A tryptophan in a loop, flanked in the site by a helical surface and a strand, is the landmark of this target, a recombinase-like zinc beta ribbon protein from Micromonosporaceae (possibly a single domain of it). The binder was a nanobody. Every structure and every effect on binding described here was computed, and none was measured.

Target: MMVDYPDPAGYPLAALIHCADCRTPMTPAVRAATRVYRCTGACRNEIDALHAETLMWDRAAARQPQLARPRLPADRRREVFASLLTEVYARGPSSWLSLRASWIDRRRRAADPTPPPAG

Starting nanobody: QVQLQESGGGLVQAGGSLRLTCALSERVRSAIYYGWFRQPPGKEREFVASLYVYIGKRHYTDSVKGRFTISRDNAENTLYLQMNSLKTEDTAVYYCAARRLYPSDDSDDSDYWGQGTQVTVSS

This is the structural model for those sequences.
Amino acid sequence: MMVDYPDPAGYPLAALIHCADCRTPMTPAVRAATRVYRCTGACRNEIDALHAETLMWDRAAARQPQLARPRLPADRRREVFASLLTEVYARGPSSWLSLRASWIDRRRRAADPTPPPAG
Amino acid sequence: QVQLQESGGGLVQAGGSLRLTCALSERVRSAIYYGWFRQPPGKEREFVASLYVYIGKRHYTDSVKGRFTISRDNAENTLYLQMNSLKTEDTAVYYCAARRLYPSDDSDDSDYWGQGTQVTVSS
């Protein structure tokens, strides 16, 4: 079987997304031809990448309406997320996914970022 | 204040069907997930079905696949769970739920729950 270690450029939340339960990074992976983010901690949870990316894009667009659902390539979406987010924590399976974002709201104005809530 | 209200529960014989209805308030109209959960007697609440609104993706727990269907009527602001080929193991209090996403700094998504409706499947 070909075990892919997929290019992070195809994963807009790569290096930003973490498992909320384990508090460890989630890394790009593929399961059954589906892009996923996989917990590197003990729970080994996998979440559908499209679900997480869509949910986070909608939250970004709600904060900045000029982002309303453009069909940007994954590497461009990754750049946008990296400019907006410090980190994202994911909990639960894809069927009832929760995401908690830490935003870089004032980074351009040298304002202190809001720290992530204690888990 | 009640944001979700279930109805349609009751007593049914095994092999029968029921349709649960969940009236959704305007506050949860913009939810990103709608779902049904159930709590069997003496057990913890468990996931049954969900609808991810933005791409229309439906998820079901394995024990109900092919028998239950989640759907939503946007015009009536109503969520449904069609339950066919009911088994005694489906006996539970059924809850509808919504997960609403609204932009705010450092916010978790907000979950809203109904009061529950009893479904009893007799053999």

Numbering runs sequentially along each chain, without an antibody scheme. At the start, the target's Trp96 lay against the binder's Tyr33, Phe37, Ser50, Ala97 and Arg99. Each trial mutated the working design, meaning the best nanobody so far.

The first trial, Y33H in CDR1, ranked worse. The binder's Tyr33 had rested against the target's Ser95, Trp96 and Leu97 and hydrogen-bonded to the Ser94 backbone. Histidine gave no reliable pose, perhaps because its smaller ring could not span that loop.

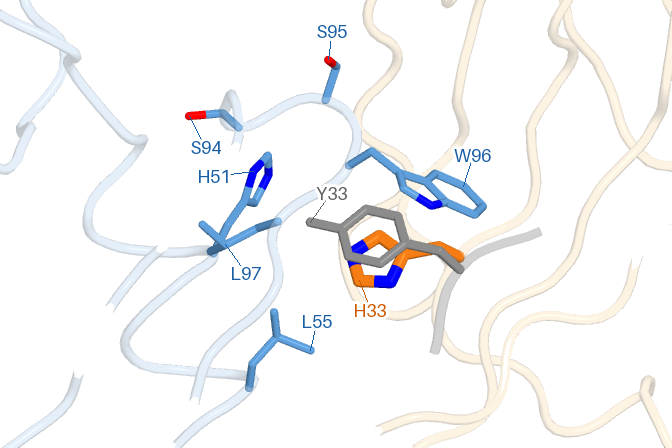
Y33H by the target's Ser94 to Leu97, with the old side chain gray, the new one orange and target residues blue. Dashes in these pictures mark polar contacts in a single prediction; the discussion ignores those that don't recur across predictions.

Trial 2 combined I55V in CDR2 with D111P in CDR3 and scored far below the working design. The binder's Ile55 had only grazed the target's Leu50 and His51, and its Asp111 had only grazed Trp96. No dependable pose emerged, and such light contacts did not explain the loss.

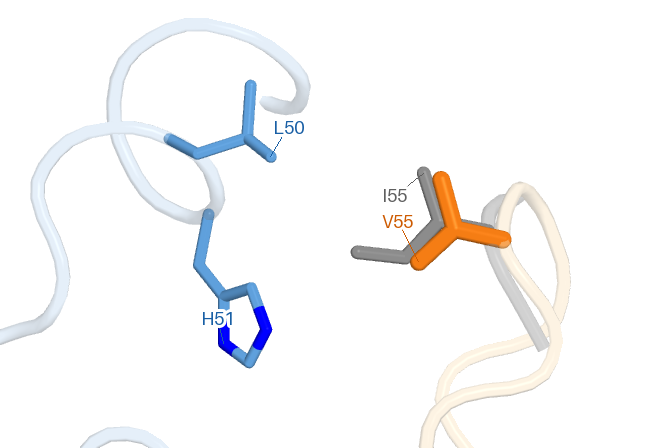
I55V near the target's Leu50 and His51, with the variant laid onto the earlier pose.

R99K in CDR3, trial 3, was predicted to be harmless. Lysine stayed against the target's Trp96 but traded arginine's hydrogen bonds to the Trp96 and Leu97 backbone for one to Ser98. Another long, flexible cation apparently served about as well. With no gain, arginine stayed.

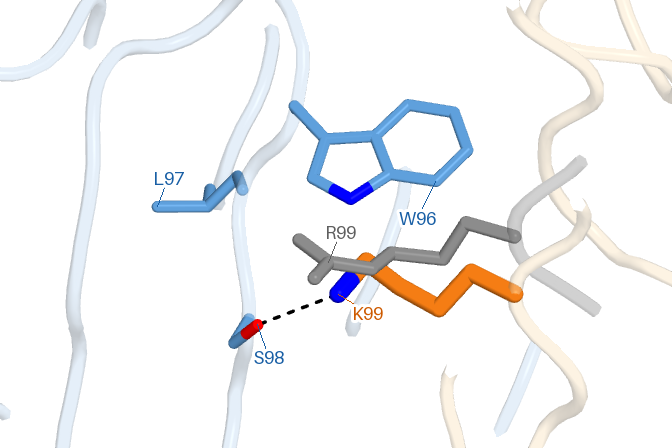
R99K beside the target's Trp96, Leu97 and Ser98.

Trial 4, Y54N in CDR2 with D106Q in CDR3, ranked about level. Where tyrosine had leaned on the target's Thr54 and Asp58, asparagine hydrogen-bonded to Asp58, as the binder's Tyr52 now did too. Gln106 lost its predecessor's backbone hydrogen bond to the target's Arg100. Gains and losses may have cancelled, and neither mutation was kept.

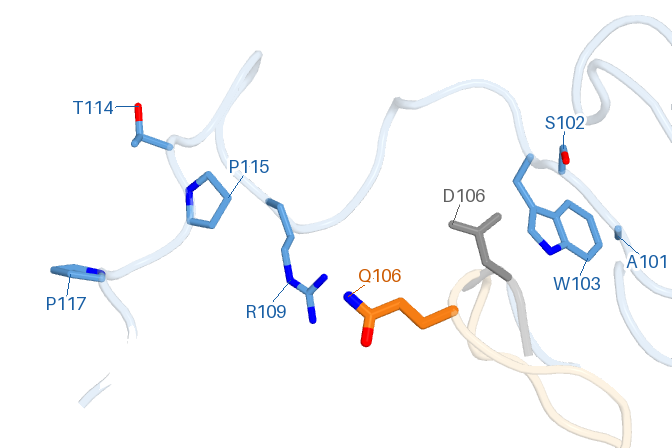
D106Q, with target residues including Ala101, Ser102 and Trp103.

With D111V in CDR3, trial 5, the modelled interaction got much weaker. The aspartate had only brushed the target's Trp96, yet valine left the pose uncertain. Since proline had also fared badly, Asp111 may help shape CDR3, though the contacts could not show that.

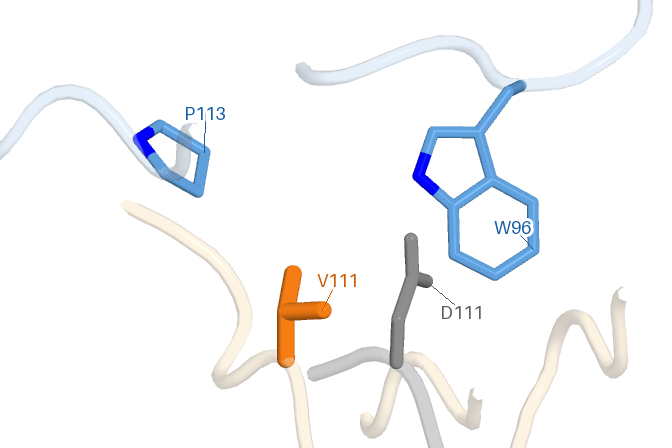
D111V near the target's Trp96 and Pro113.

Y54S in CDR2, trial 6, ranked better and entered the working design. Serine replaced the ring's contact with the target's Thr54 and Asp58 by a hydrogen bond to Asp58, and the binder's Tyr33 gained one to the Leu97 backbone. A small donor plausibly suits that carboxylate. Asparagine had bonded there without a net gain, but its accompanying mutation clouded the comparison.

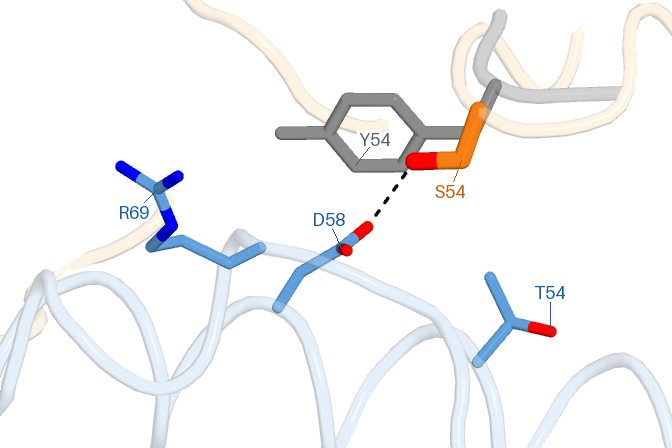
Y54S with the target's Thr54, Asp58 and Arg69.

Trial 7 paired Y33R in CDR1 with S104D in CDR3 and was predicted to be harmful. Arg33 kept the target's Trp96 and the Leu97 backbone bond and reached Leu55, but let go of Ser94 and Ser95. Asp104 formed salt bridges with the target's Arg63 and Arg109, where serine had hardly reached Arg63. Losing tyrosine's fit may have outweighed these bridges.

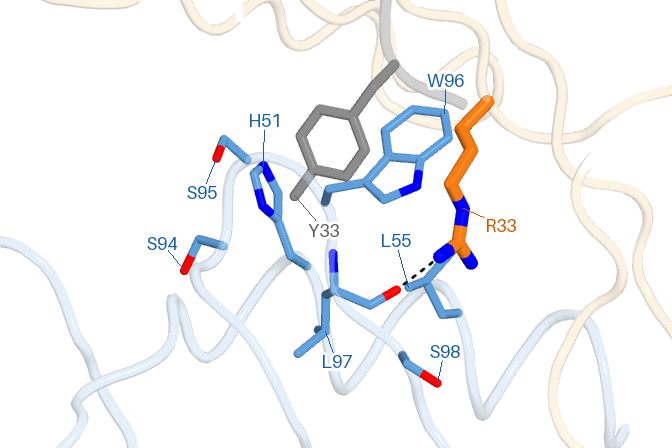
Y33R among the target's Leu55 and Ser94 to Ser98.

D106E and D108R in CDR3, trial 8, left the modelled interaction essentially unchanged. Both aspartates had been only marginally in contact. The longer Glu106 formed a salt bridge with the target's Arg63, touched Ala101 and hydrogen-bonded to Trp103. Arg108 found no lasting partner, possibly repelled by the target's Arg100. The pair was dropped.

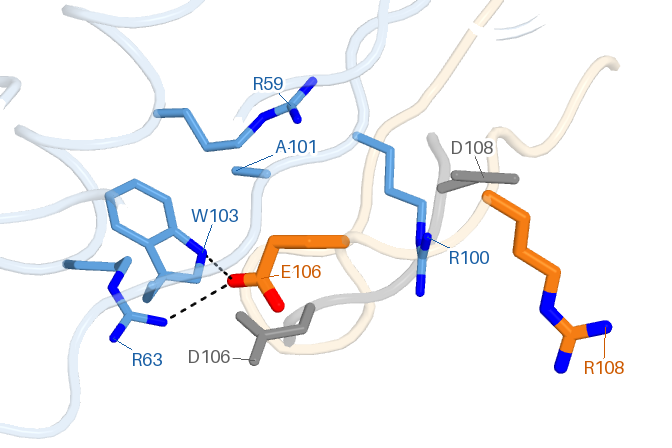
D106E and D108R near the target's Arg63, Arg100, Ala101 and Trp103.

Trial 9, Y52F in CDR2, scored far above the working design and was carried forward. Phenylalanine kept the ring against the target's His51, Thr54 and Leu55 while giving up tyrosine's hydrogen bonds to the His51 and Leu55 backbone. Helix backbone groups are usually already paired, so the hydroxyl may have cost more to bury than it returned.

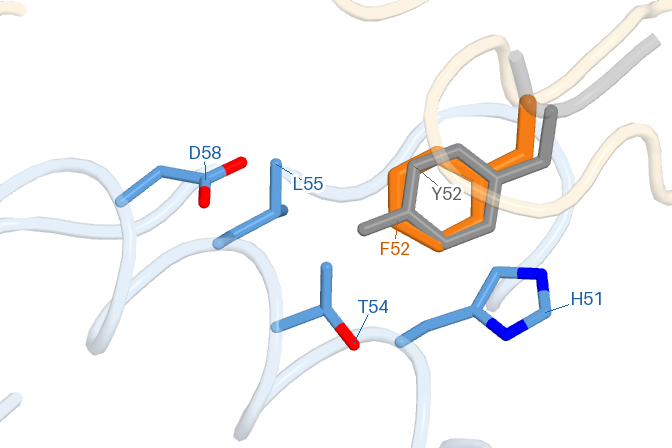
Y52F against the target's His51, Thr54, Leu55 and Asp58.

Y33L in CDR1 with D108T in CDR3, trial 10, ranked far worse. Leucine retained only the target's Trp96 from tyrosine's broad footprint, and threonine lost the salt bridge that Asp108 was by then making with the target's Arg100. The binder's Lys57 also left the target's His51. Either mutation could have contributed.

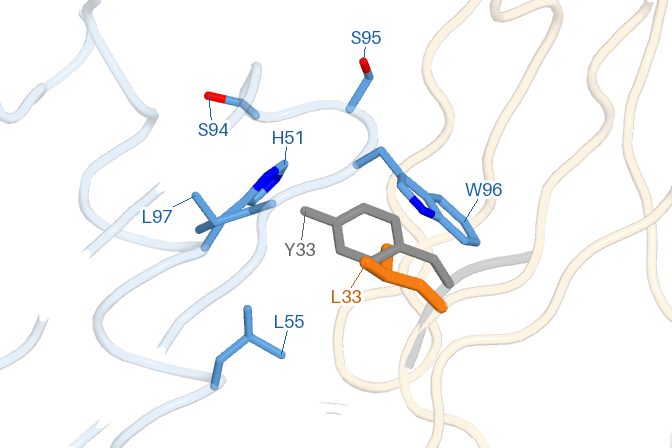
Y33L beside the target's Ser94 to Leu97.

In trial 11, L101A and S104D in CDR3 made the modelled interaction stronger, and both were kept. Alanine largely withdrew from the target's Arg59, while Asp104 formed a salt bridge with Arg109 where serine had made no lasting contact. The binder's Asp105 gained a bridge to the target's Arg63 and contacts with Trp103 and Arg106. Acid plausibly suited this arginine-rich patch, but neither mutation was tested alone.

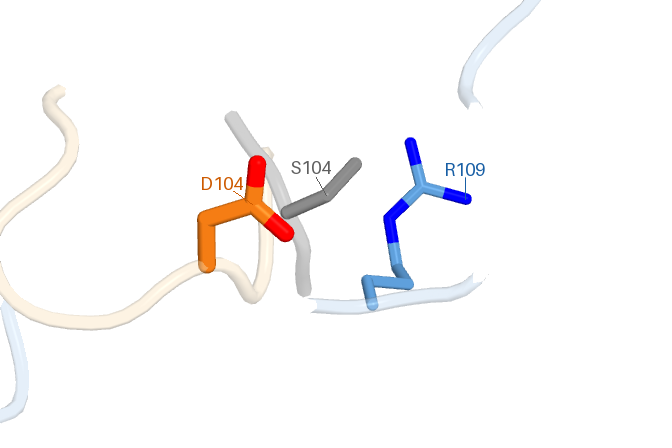
S104D by the target's Arg109, with the old binder laid onto the new pose.

Trial 12, D106Y in CDR3, was predicted to be neutral and was not adopted. Aspartate had hydrogen-bonded to the target's Ala101 backbone and Ser102 and formed a salt bridge with Arg106, whereas tyrosine just skimmed Arg100. A new bridge from the binder's Asp108 to the target's Arg91 may have compensated.

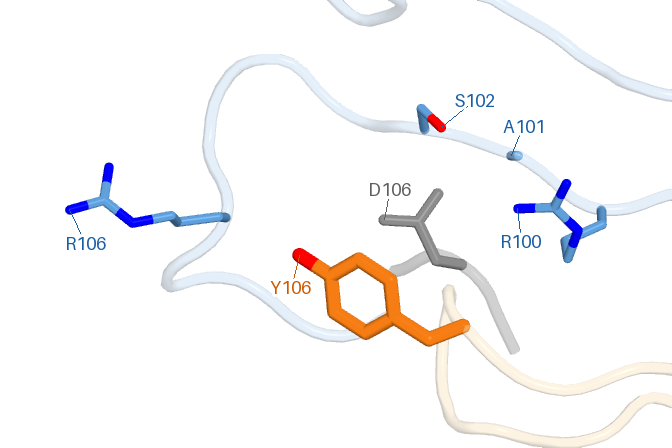
D106Y near the target's Arg100, Ala101, Ser102 and Arg106.

Y33F and G35F in CDR1, trial 13, scored far below the working design. No trustworthy pose was found. Phe33 lacked the hydroxyl available for bonding to the target's loop backbone, and Phe35 put a ring where glycine had just reached Trp96. Lost bonding, crowding or both could have been responsible.

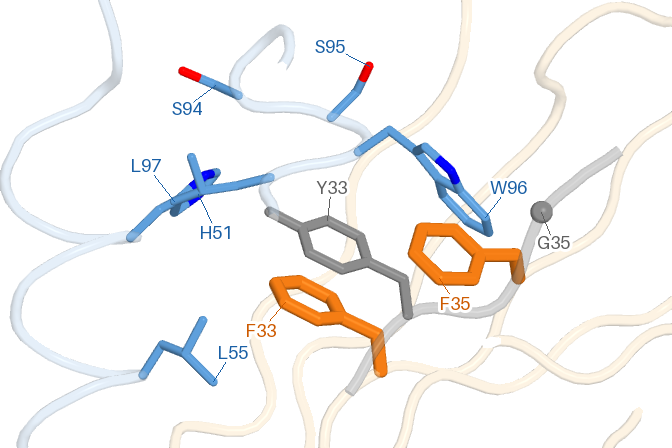
Y33F and G35F around the target's Ser94 to Leu97.

Trial 14, R99Y in CDR3, was predicted to be very harmful. Tyrosine still touched the target's Trp96 and Ser98 but exchanged the Trp96 backbone bond for a hydrogen bond to Arg59. The pose moved, and the binder's Asp105 lost the target's Arg63, Trp103 and Arg106. Given lysine's tolerance, this position seemed to need flexibility, positive charge or both.

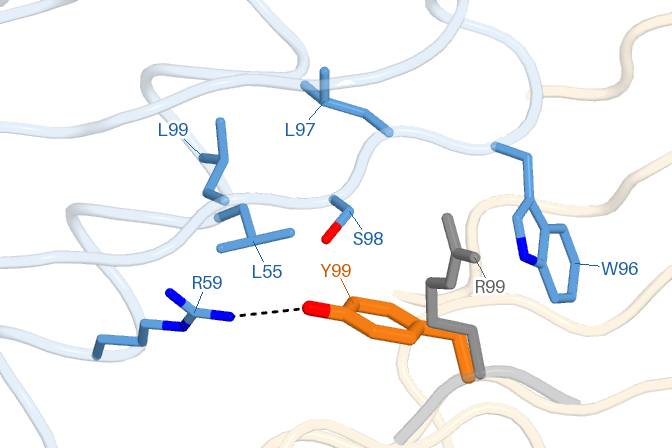
R99Y among the target's Arg59 and Trp96 to Leu99.

P103I with D104G in CDR3, trial 15, ranked better and became the working design. Proline had made no persistent contact, but isoleucine lay against the target's Arg59 and Ala62, with a backbone hydrogen bond to Arg63. Gly104 gave up the Arg109 salt bridge for a backbone bond to the target's Trp103. The binder's Asp105 bonded to that residue's backbone and lost its Arg63 bridge. A more pliable loop may have settled closer, though credit could not be divided.

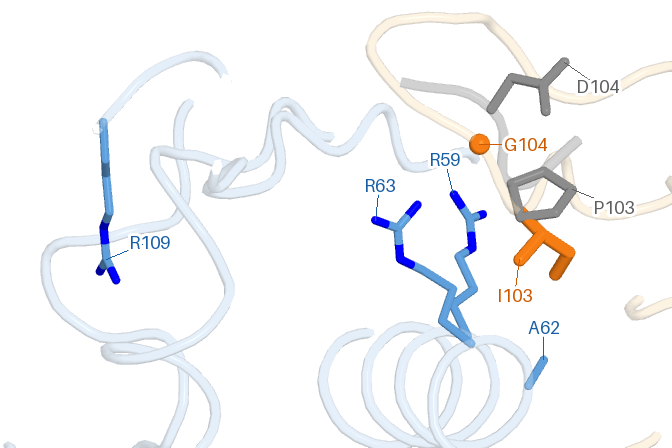
P103I and D104G by the target's Arg59, Ala62, Arg63 and Arg109.

With S50D in CDR2, trial 16, the modelled interaction became far weaker. Serine had touched the target's Trp96 and hydrogen-bonded to the Ser95 backbone. Aspartate touched both and bonded to the Trp96 backbone instead, while the binder's Tyr33 lost Ser95 and its His59 lost a bond to the target's His51. Burying a charge in this tight spot was probably costly.

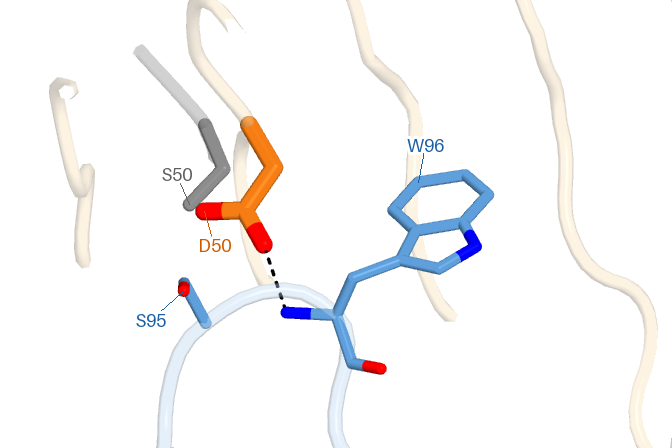
S50D against the target's Ser95 and Trp96.

The best design overall came from trial 15. It carried Y52F, Y54S, L101A, P103I and S104G, ranked far better than the start, and had a confidently predicted interface.

Final nanobody: QVQLQESGGGLVQAGGSLRLTCALSERVRSAIYYGWFRQPPGKEREFVASLFVSIGKRHYTDSVKGRFTISRDNAENTLYLQMNSLKTEDTAVYYCAARRAYIGDDSDDSDYWGQGTQVTVSS

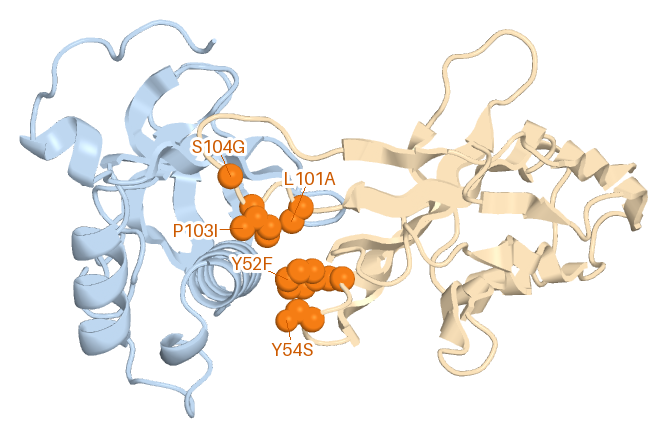
The final complex, with the target pale blue, the binder pale orange and side chains that differ from the start as orange spheres.

The predictions favor a binder that encloses the target's Trp96 and hydrogen-bonds to the surrounding loop backbone. That means tyrosine at binder position 33, a small neutral serine at 50 and arginine or lysine at 99, with the untested Phe37, Phe47 and Ala97 completing the contact. Asp111, which hydrogen-bonded to Trp96 in the final model, is also worth keeping.

Along the target's helical surface, they favor a hydroxyl-free aromatic ring at binder position 52 and a serine at 54 facing Asp58. In CDR3, they favor Ala101, Ile103 and Gly104 as a set, and the final model paired the binder's Asp108 and Asp109 with the target's Arg100 and Arg59. Position 106 appeared tolerant, and extra salt bridges did not reliably improve the ranking.

The changes to avoid are an acid at binder position 50, tyrosine at 99 and valine at 111. Every variant that replaced Tyr33 also ranked worse, although only histidine was tried alone.